Designing a nanobody against a bacterial stress responsive A/B barrel domain protein

The surface covered by the starting nanobody was a mostly helical stretch of its target, a bacterial stress responsive A/B barrel domain protein. Along it, a proline and small hydrophobic valines lay among charged glutamate, lysine and arginine side chains.

The target sequence was: MVNHIVLLKVRANVRPEVVEGLFGELEALRDKIPGITSFTGGPYSGPEGINKGFTHGFIMRFSDAGARDVYMDHPEHEVVKVRLREVLEAGPESLVAFDFEG

The starting nanobody sequence was: QVQLVESGGGLVQAGGSLRLSCAASGYTSSIGAIGWYRQAPGKERELVAGISGDGSATYYADSVKGRFTISRDNAKNTVYLQMNSLKPEDTAVYYCAAFRKYSIFWDYWGQGTQVTVSS

All structures and outcomes here were computed, and none was measured experimentally. Residues are numbered sequentially along each chain, not by an antibody scheme.

At the start, the binder's CDR1 met target E78, its CDR2 ran from target P75 to R83, and its CDR3 reached target M72, K81, V82 and R85. Framework residues Y37 and L47 together covered target V82, R83 and E86. Each trial made one or two swaps in the current lead, the best binder up to that point.

Trial 1 made the swap F105Q in CDR3, where the phenylalanine only grazed target R85. The predicted effect on binding was neutral, and the starting design stayed. The glutamine lay against target P92, and binder I104 gained a backbone hydrogen bond to target R85. The ring had probably contributed little in this pose.

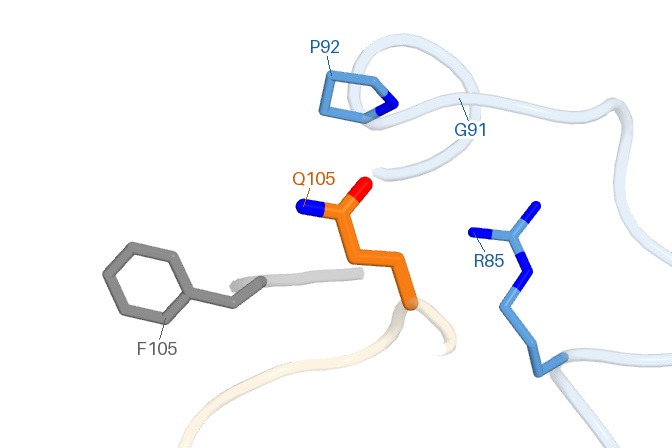
F105Q near target R85, G91 and P92, with the old binder laid onto the new pose, the old side chain gray, the new one orange and target residues blue. The close-ups each come from a single predicted structure, whose polar contacts are dashed; the text follows the consensus of the predictions, so the two can differ.

Trial 2 combined G32Y in CDR1 with Y59K in CDR2. The glycine had brushed target E78, and the tyrosine had rested on target R83. Set against the current lead, the variant showed inferior predicted binding. Y32 found no steady partner, while K59 touched target V79 and formed a salt bridge with target E25. Framework contacts shifted too, with binder Y37 losing its hydrogen bond to target E86. The new interactions may not have repaid those given up.

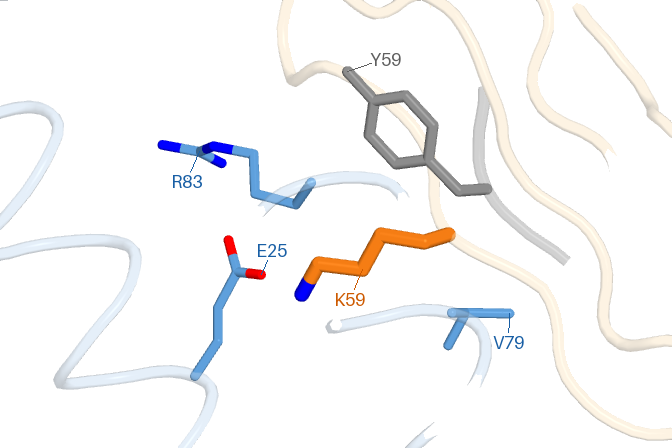
Y59K with target E25, V79 and R83.

Trial 3 made Y102G and W106F in CDR3, where the tyrosine had leaned on target M72 and the tryptophan had skimmed target R85. With both swaps, the complex was predicted to be more stable, and this design became the current lead. G102 made a backbone hydrogen bond to target D73, F106 settled against target R85, and the backbone of binder A33 bonded to target E78. Smaller residues may have let the loop sit closer, though neither swap was tested alone.

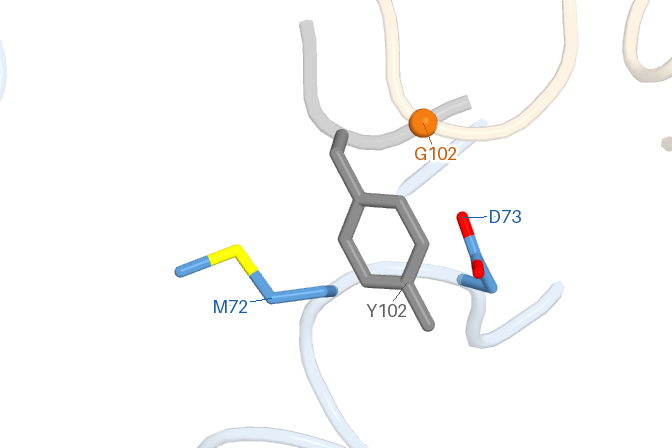
Y102G with target M72 and D73.

Trial 4 paired G35I in CDR1 with F105G. G35 had no lasting contact, whereas F105 now lay across target R85, G91, P92 and L95. The computed effect on binding was strongly detrimental. I35 reached target V82, but G105 only grazed target R85, and binder I104 left target K81. Removing the ring plausibly uncovered a nonpolar patch, although the bulk added at position 35 could also have hurt.

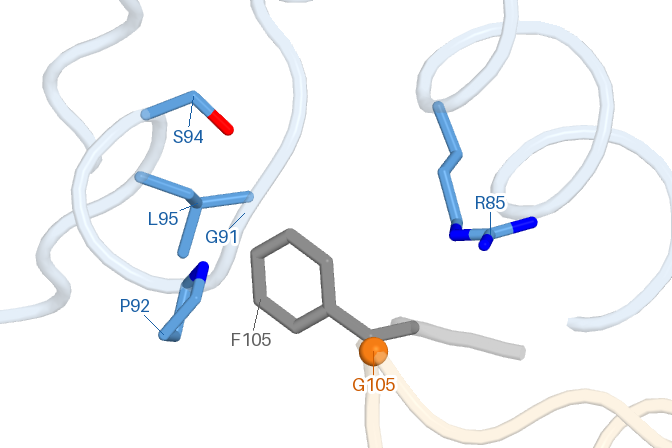
F105G with target R85, G91, P92 and L95.

Trial 5 introduced G53L in CDR2 and F105Y. The glycine backbone had hydrogen-bonded to target E78, and the phenylalanine had covered the patch around target P92. Modelled binding was inferior to that of the current lead. Y105 kept most of the patch and added hydrogen bonds to target S94 and the backbone of target L95. However, L53 made no steady contact and binder A33 also lost its bond to target E78, a possible source of the decline.

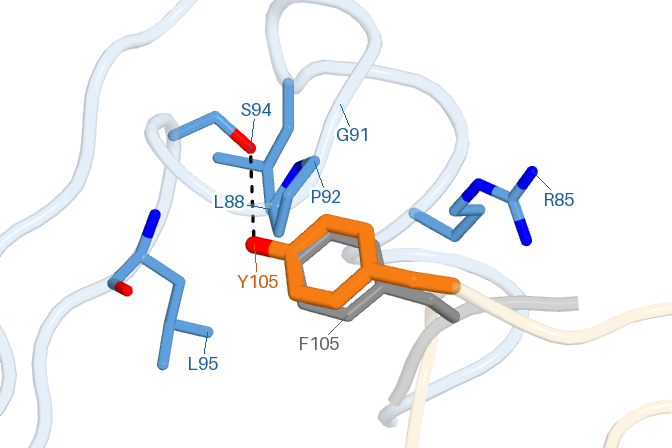
F105Y with target G91, P92, S94 and L95.

Trial 6 joined A33I in CDR1 to F105Q. The alanine had touched target E78 and bonded to it through the backbone, while F105 had spanned target R85, G91, P92 and L95. The resulting complex was expected to be less stable. I33 touched target E78, V79 and V82 but lacked the hydrogen bond, and Q105 had no steady partner. Extra hydrophobic contact on the helix apparently did not offset these losses.

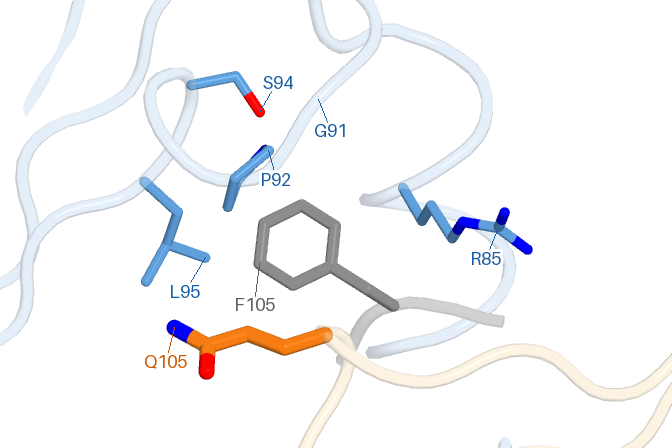
F105Q with target R85, G91, P92 and L95.

Trial 7 made S52D in CDR2 and S103Y in CDR3. S52 had sat against target P75, and S103 had lightly touched target K81. The predicted effect on binding was detrimental. Y103 gained a backbone hydrogen bond to target K81, but D52, still on the proline, put a negative charge near target E78. Repulsion may explain why binder D54 lost target P75 and binder A57 lost target E76.

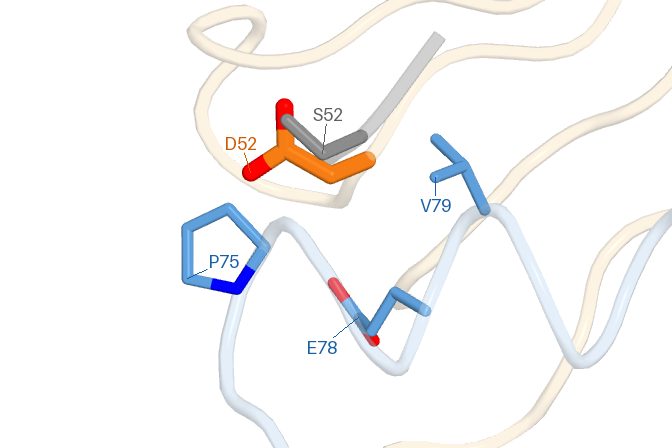
S52D with target P75, E78 and V79.

Trial 8 combined A33G and Y59D, at residues that had rested on target E78 and R83, respectively. In predicted binding, the variant was indistinguishable from the current lead, which was kept. G33 retained the backbone bond to target E78. D59 formed a salt bridge with target R83 but also came near target E25, so attraction and repulsion may have roughly cancelled.

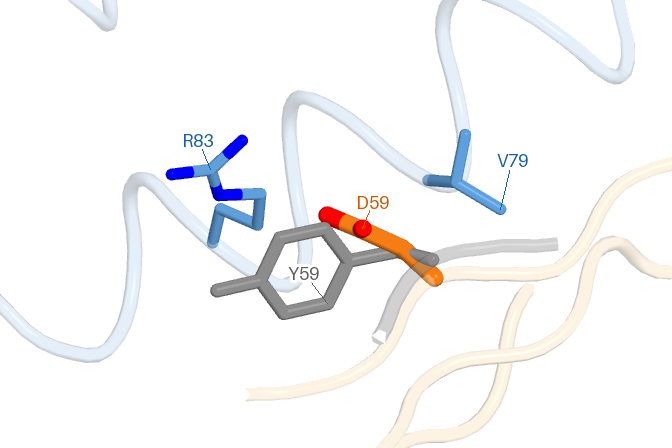
Y59D with target V79 and R83.

Trial 9 tested S56L alone, at a CDR2 serine that just reached target P75. With leucine there, the modelled complex was less stable. The new side chain made no lasting contact with the target, and so small a change in contacts did not readily explain the result.

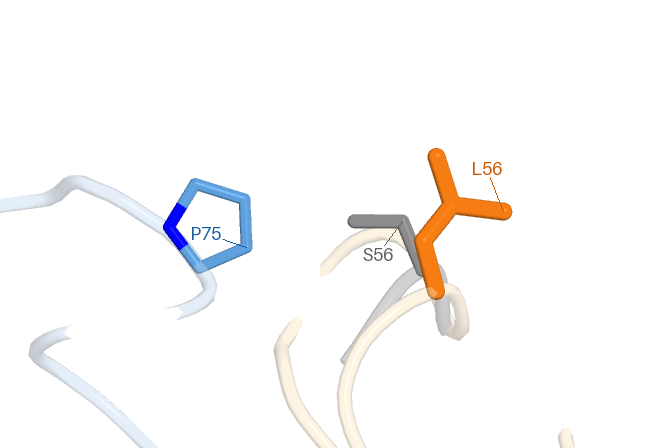
S56L with target P75.

Trial 10 made Y59E and F106S, replacing rings that had lain against target R83 and R85, respectively. The computed effect on binding was neutral, and the current lead stood. Like aspartate before it, E59 paired with target R83 while approaching the like charge of target E25. S106 lost steady contact, which suggested that a ring at position 106 was dispensable.

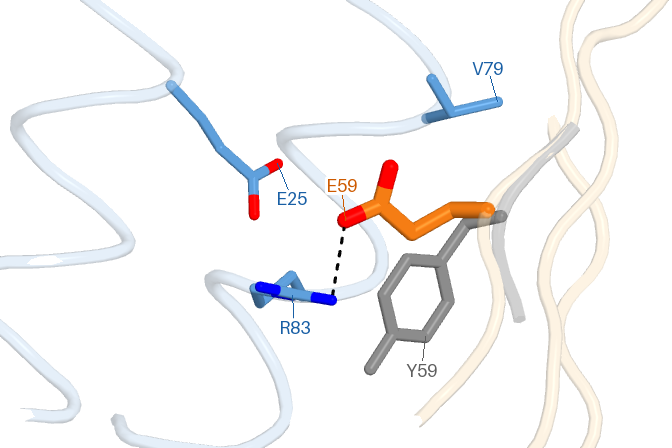
Y59E with target E25, V79 and R83.

Trial 11 brought S52V and S103R to the serines that had rested on target P75 and brushed target K81. Compared with the current lead, predicted binding was far inferior. The binder could not be placed reliably, so no contacts could be read and neither swap could be singled out.

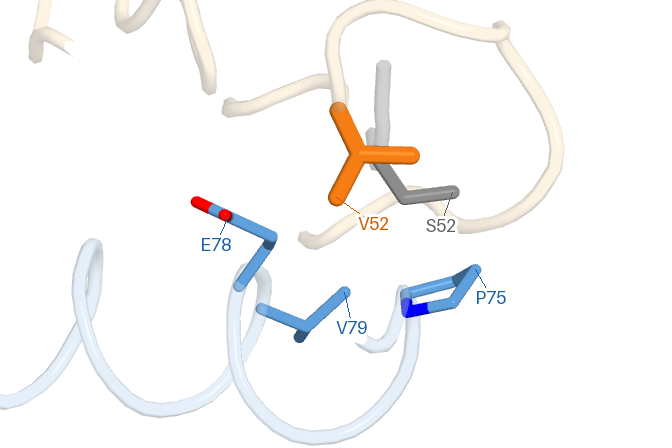
S52V with target P75, E78 and V79.

Trial 12 paired K101L with F105Y in CDR3. The lysine had only grazed target D73, and the phenylalanine had covered target R85, G91, P92 and L95. Once the binder acquired both, the complex was predicted to be less stable. L101 stayed marginal. Y105 touched target R85 and P92 and bonded to the proline's backbone, but left target G91 and L95. Accommodating the hydroxyl may have shifted the loop, since binder I104 also lost target K81.

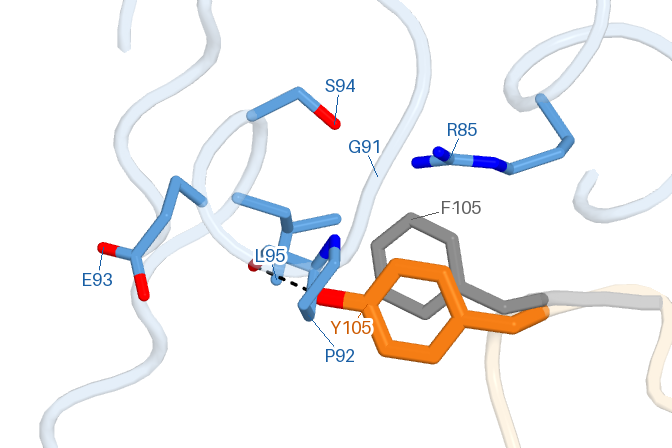
F105Y with target R85, G91, P92 and L95.

Trial 13 made G32L in CDR1 and D54E in CDR2. The glycine had skimmed target E78, and the aspartate had leaned on target P75. The predicted effect on binding was strongly detrimental. L32 found no steady partner, E54 kept the proline but carried its charge close to target E78, and binder A33 lost its bond to that glutamate. Repulsion and unproductive bulk at position 32 were both plausible causes.

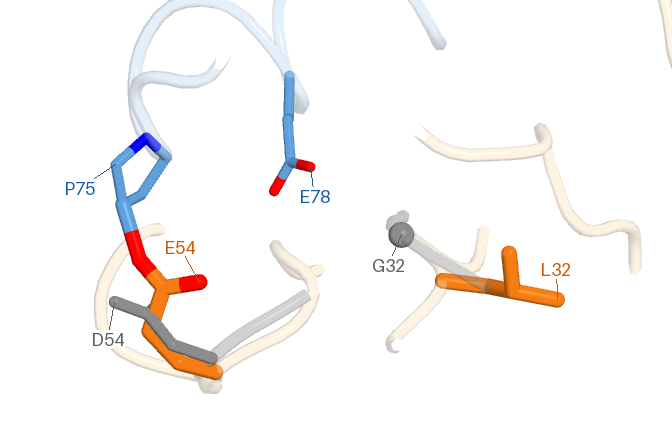
D54E and G32L with target P75 and E78.

Trial 14 combined S56W with F105D. The serine had been at the edge of target P75, and the phenylalanine on the patch around target P92. Beside the current lead, the variant had far inferior computed binding. W56 made no steady contact. D105 formed a salt bridge with target R85 but gave up target G91, P92 and L95, and binder I104 lost target K81. A carboxylate was probably a poor match for that largely nonpolar patch.

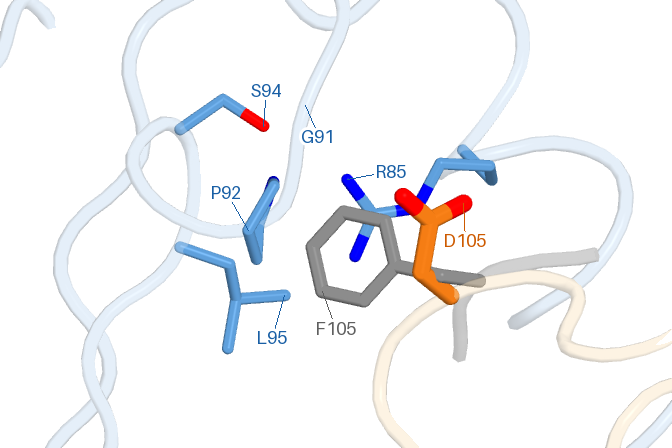
F105D with target R85, G91, P92 and L95.

Trial 15 tested F106I alone, where the CDR3 ring had rested on target R85. With isoleucine, the complex was predicted to be more stable, and the variant became the current lead. Yet I106 had no steady target contact, binder A33 let go of target E78, and binder A57 left target V79. The contacts did not explain the gain; an effect of the branched side chain on loop shape was one possibility.

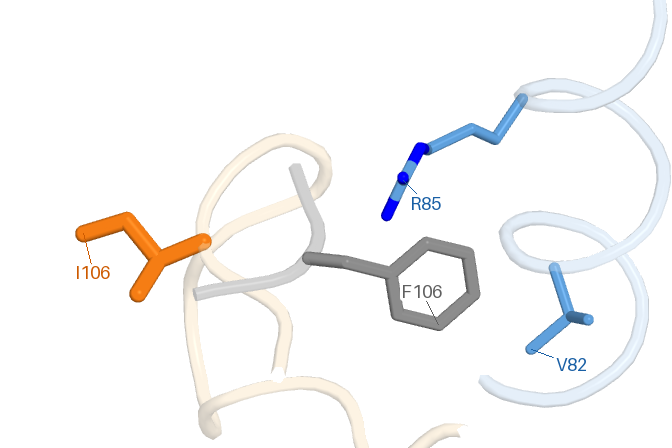
F106I with target V82 and R85.

Trial 16 made G53R and F105Q. The glycine backbone had bonded to target E78, and F105 at this stage lay on target L88, G91, P92 and L95. The predicted effect on binding was favorable, and both swaps were carried forward. R53 kept the backbone bond, as leucine had not, and its positive charge may have suited the acidic surroundings. Q105 hydrogen-bonded to target R85 and touched target P92. Binder I106 also reached target R85, although binder D107 lost its salt bridge there and binder Y37 its hydrogen bond to target E86. Since F105Q had been neutral alone and unfavorable alongside A33I, its value probably depended on context, and neither swap could take sole credit.

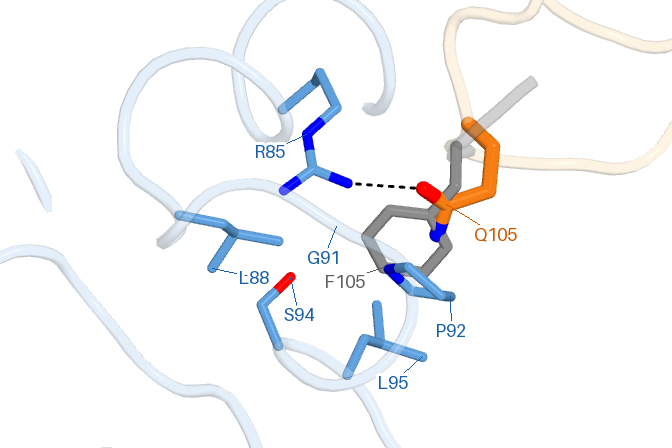
F105Q with target R85, L88, P92 and L95.

Trial 17 paired G50A in CDR2 with F99V in CDR3. The glycine had brushed target V79, and the phenylalanine had pressed against target V82 and R85. Modelled binding was far inferior to that of the current lead. A50 reached target V82, but V99 scarcely did, and both V99 and binder I104 lost target R85. Valine was probably too short to fill the ring's place, though the alanine may have contributed.

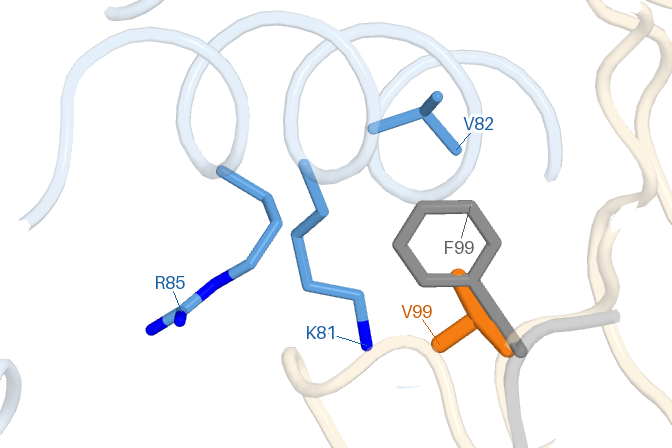
F99V with target K81, V82 and R85.

Trial 18 made the single swap D54W, at the CDR2 aspartate resting on target P75. With tryptophan there, the complex was expected to be less stable. W54 held no steady contact, which suggested that the large ring could not settle where the short side chain had.

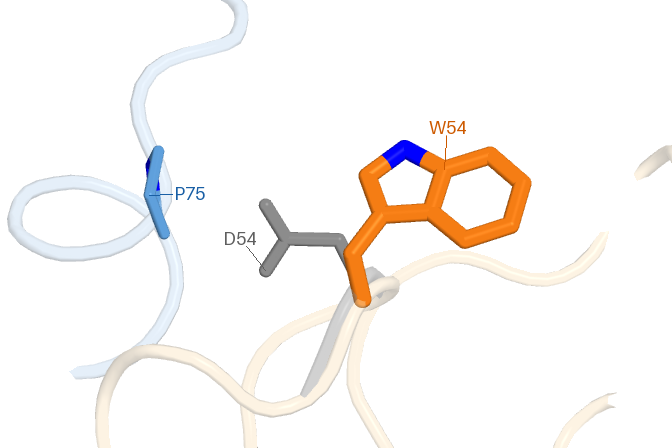
D54W with target P75.

The best design overall came from trial 16. It carried G53R, Y102G, F105Q and W106I, the last by way of phenylalanine. Its predicted binding was far better than that of the start, and its interface was modelled with confidence.

Its sequence was: QVQLVESGGGLVQAGGSLRLSCAASGYTSSIGAIGWYRQAPGKERELVAGISRDGSATYYADSVKGRFTISRDNAKNTVYLQMNSLKPEDTAVYYCAAFRKGSIQIDYWGQGTQVTVSS

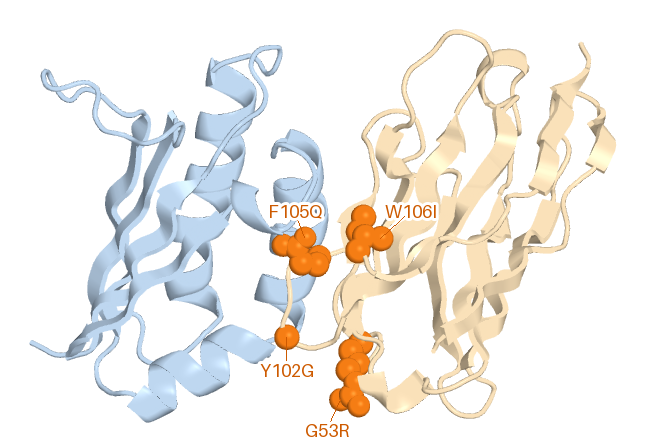
The whole final complex, with the target pale blue, the binder pale orange and the side chains that differ from the start as orange spheres.

The predictions favored a binder that covered the target helix from P75 to E86. At one end, compact binder residues S52, D54 and A57 surrounded target P75, while R53 kept a backbone bond to target E78. Farther along, large hydrophobic and aromatic side chains carried the interface: binder L47 on target V82, R83 and E86, binder Y37 on target E86, binder F99 on target V82 and R85, and binder I104 on target K81, L84, R85 and L95. Binder Y59 lay on target R83, and acidic replacements there appeared tolerable. In CDR3, the favored combination was glycine at 102, isoleucine at 106 and, alongside R53, glutamine at 105.

The predictions disfavored designs that brought negative charge close to target E78, put bulky side chains at binder positions 32, 54 or 56, shrank binder F99, or placed glycine, aspartate or tyrosine at binder position 105. Most of these warnings came from paired swaps, so they were less certain for any single position.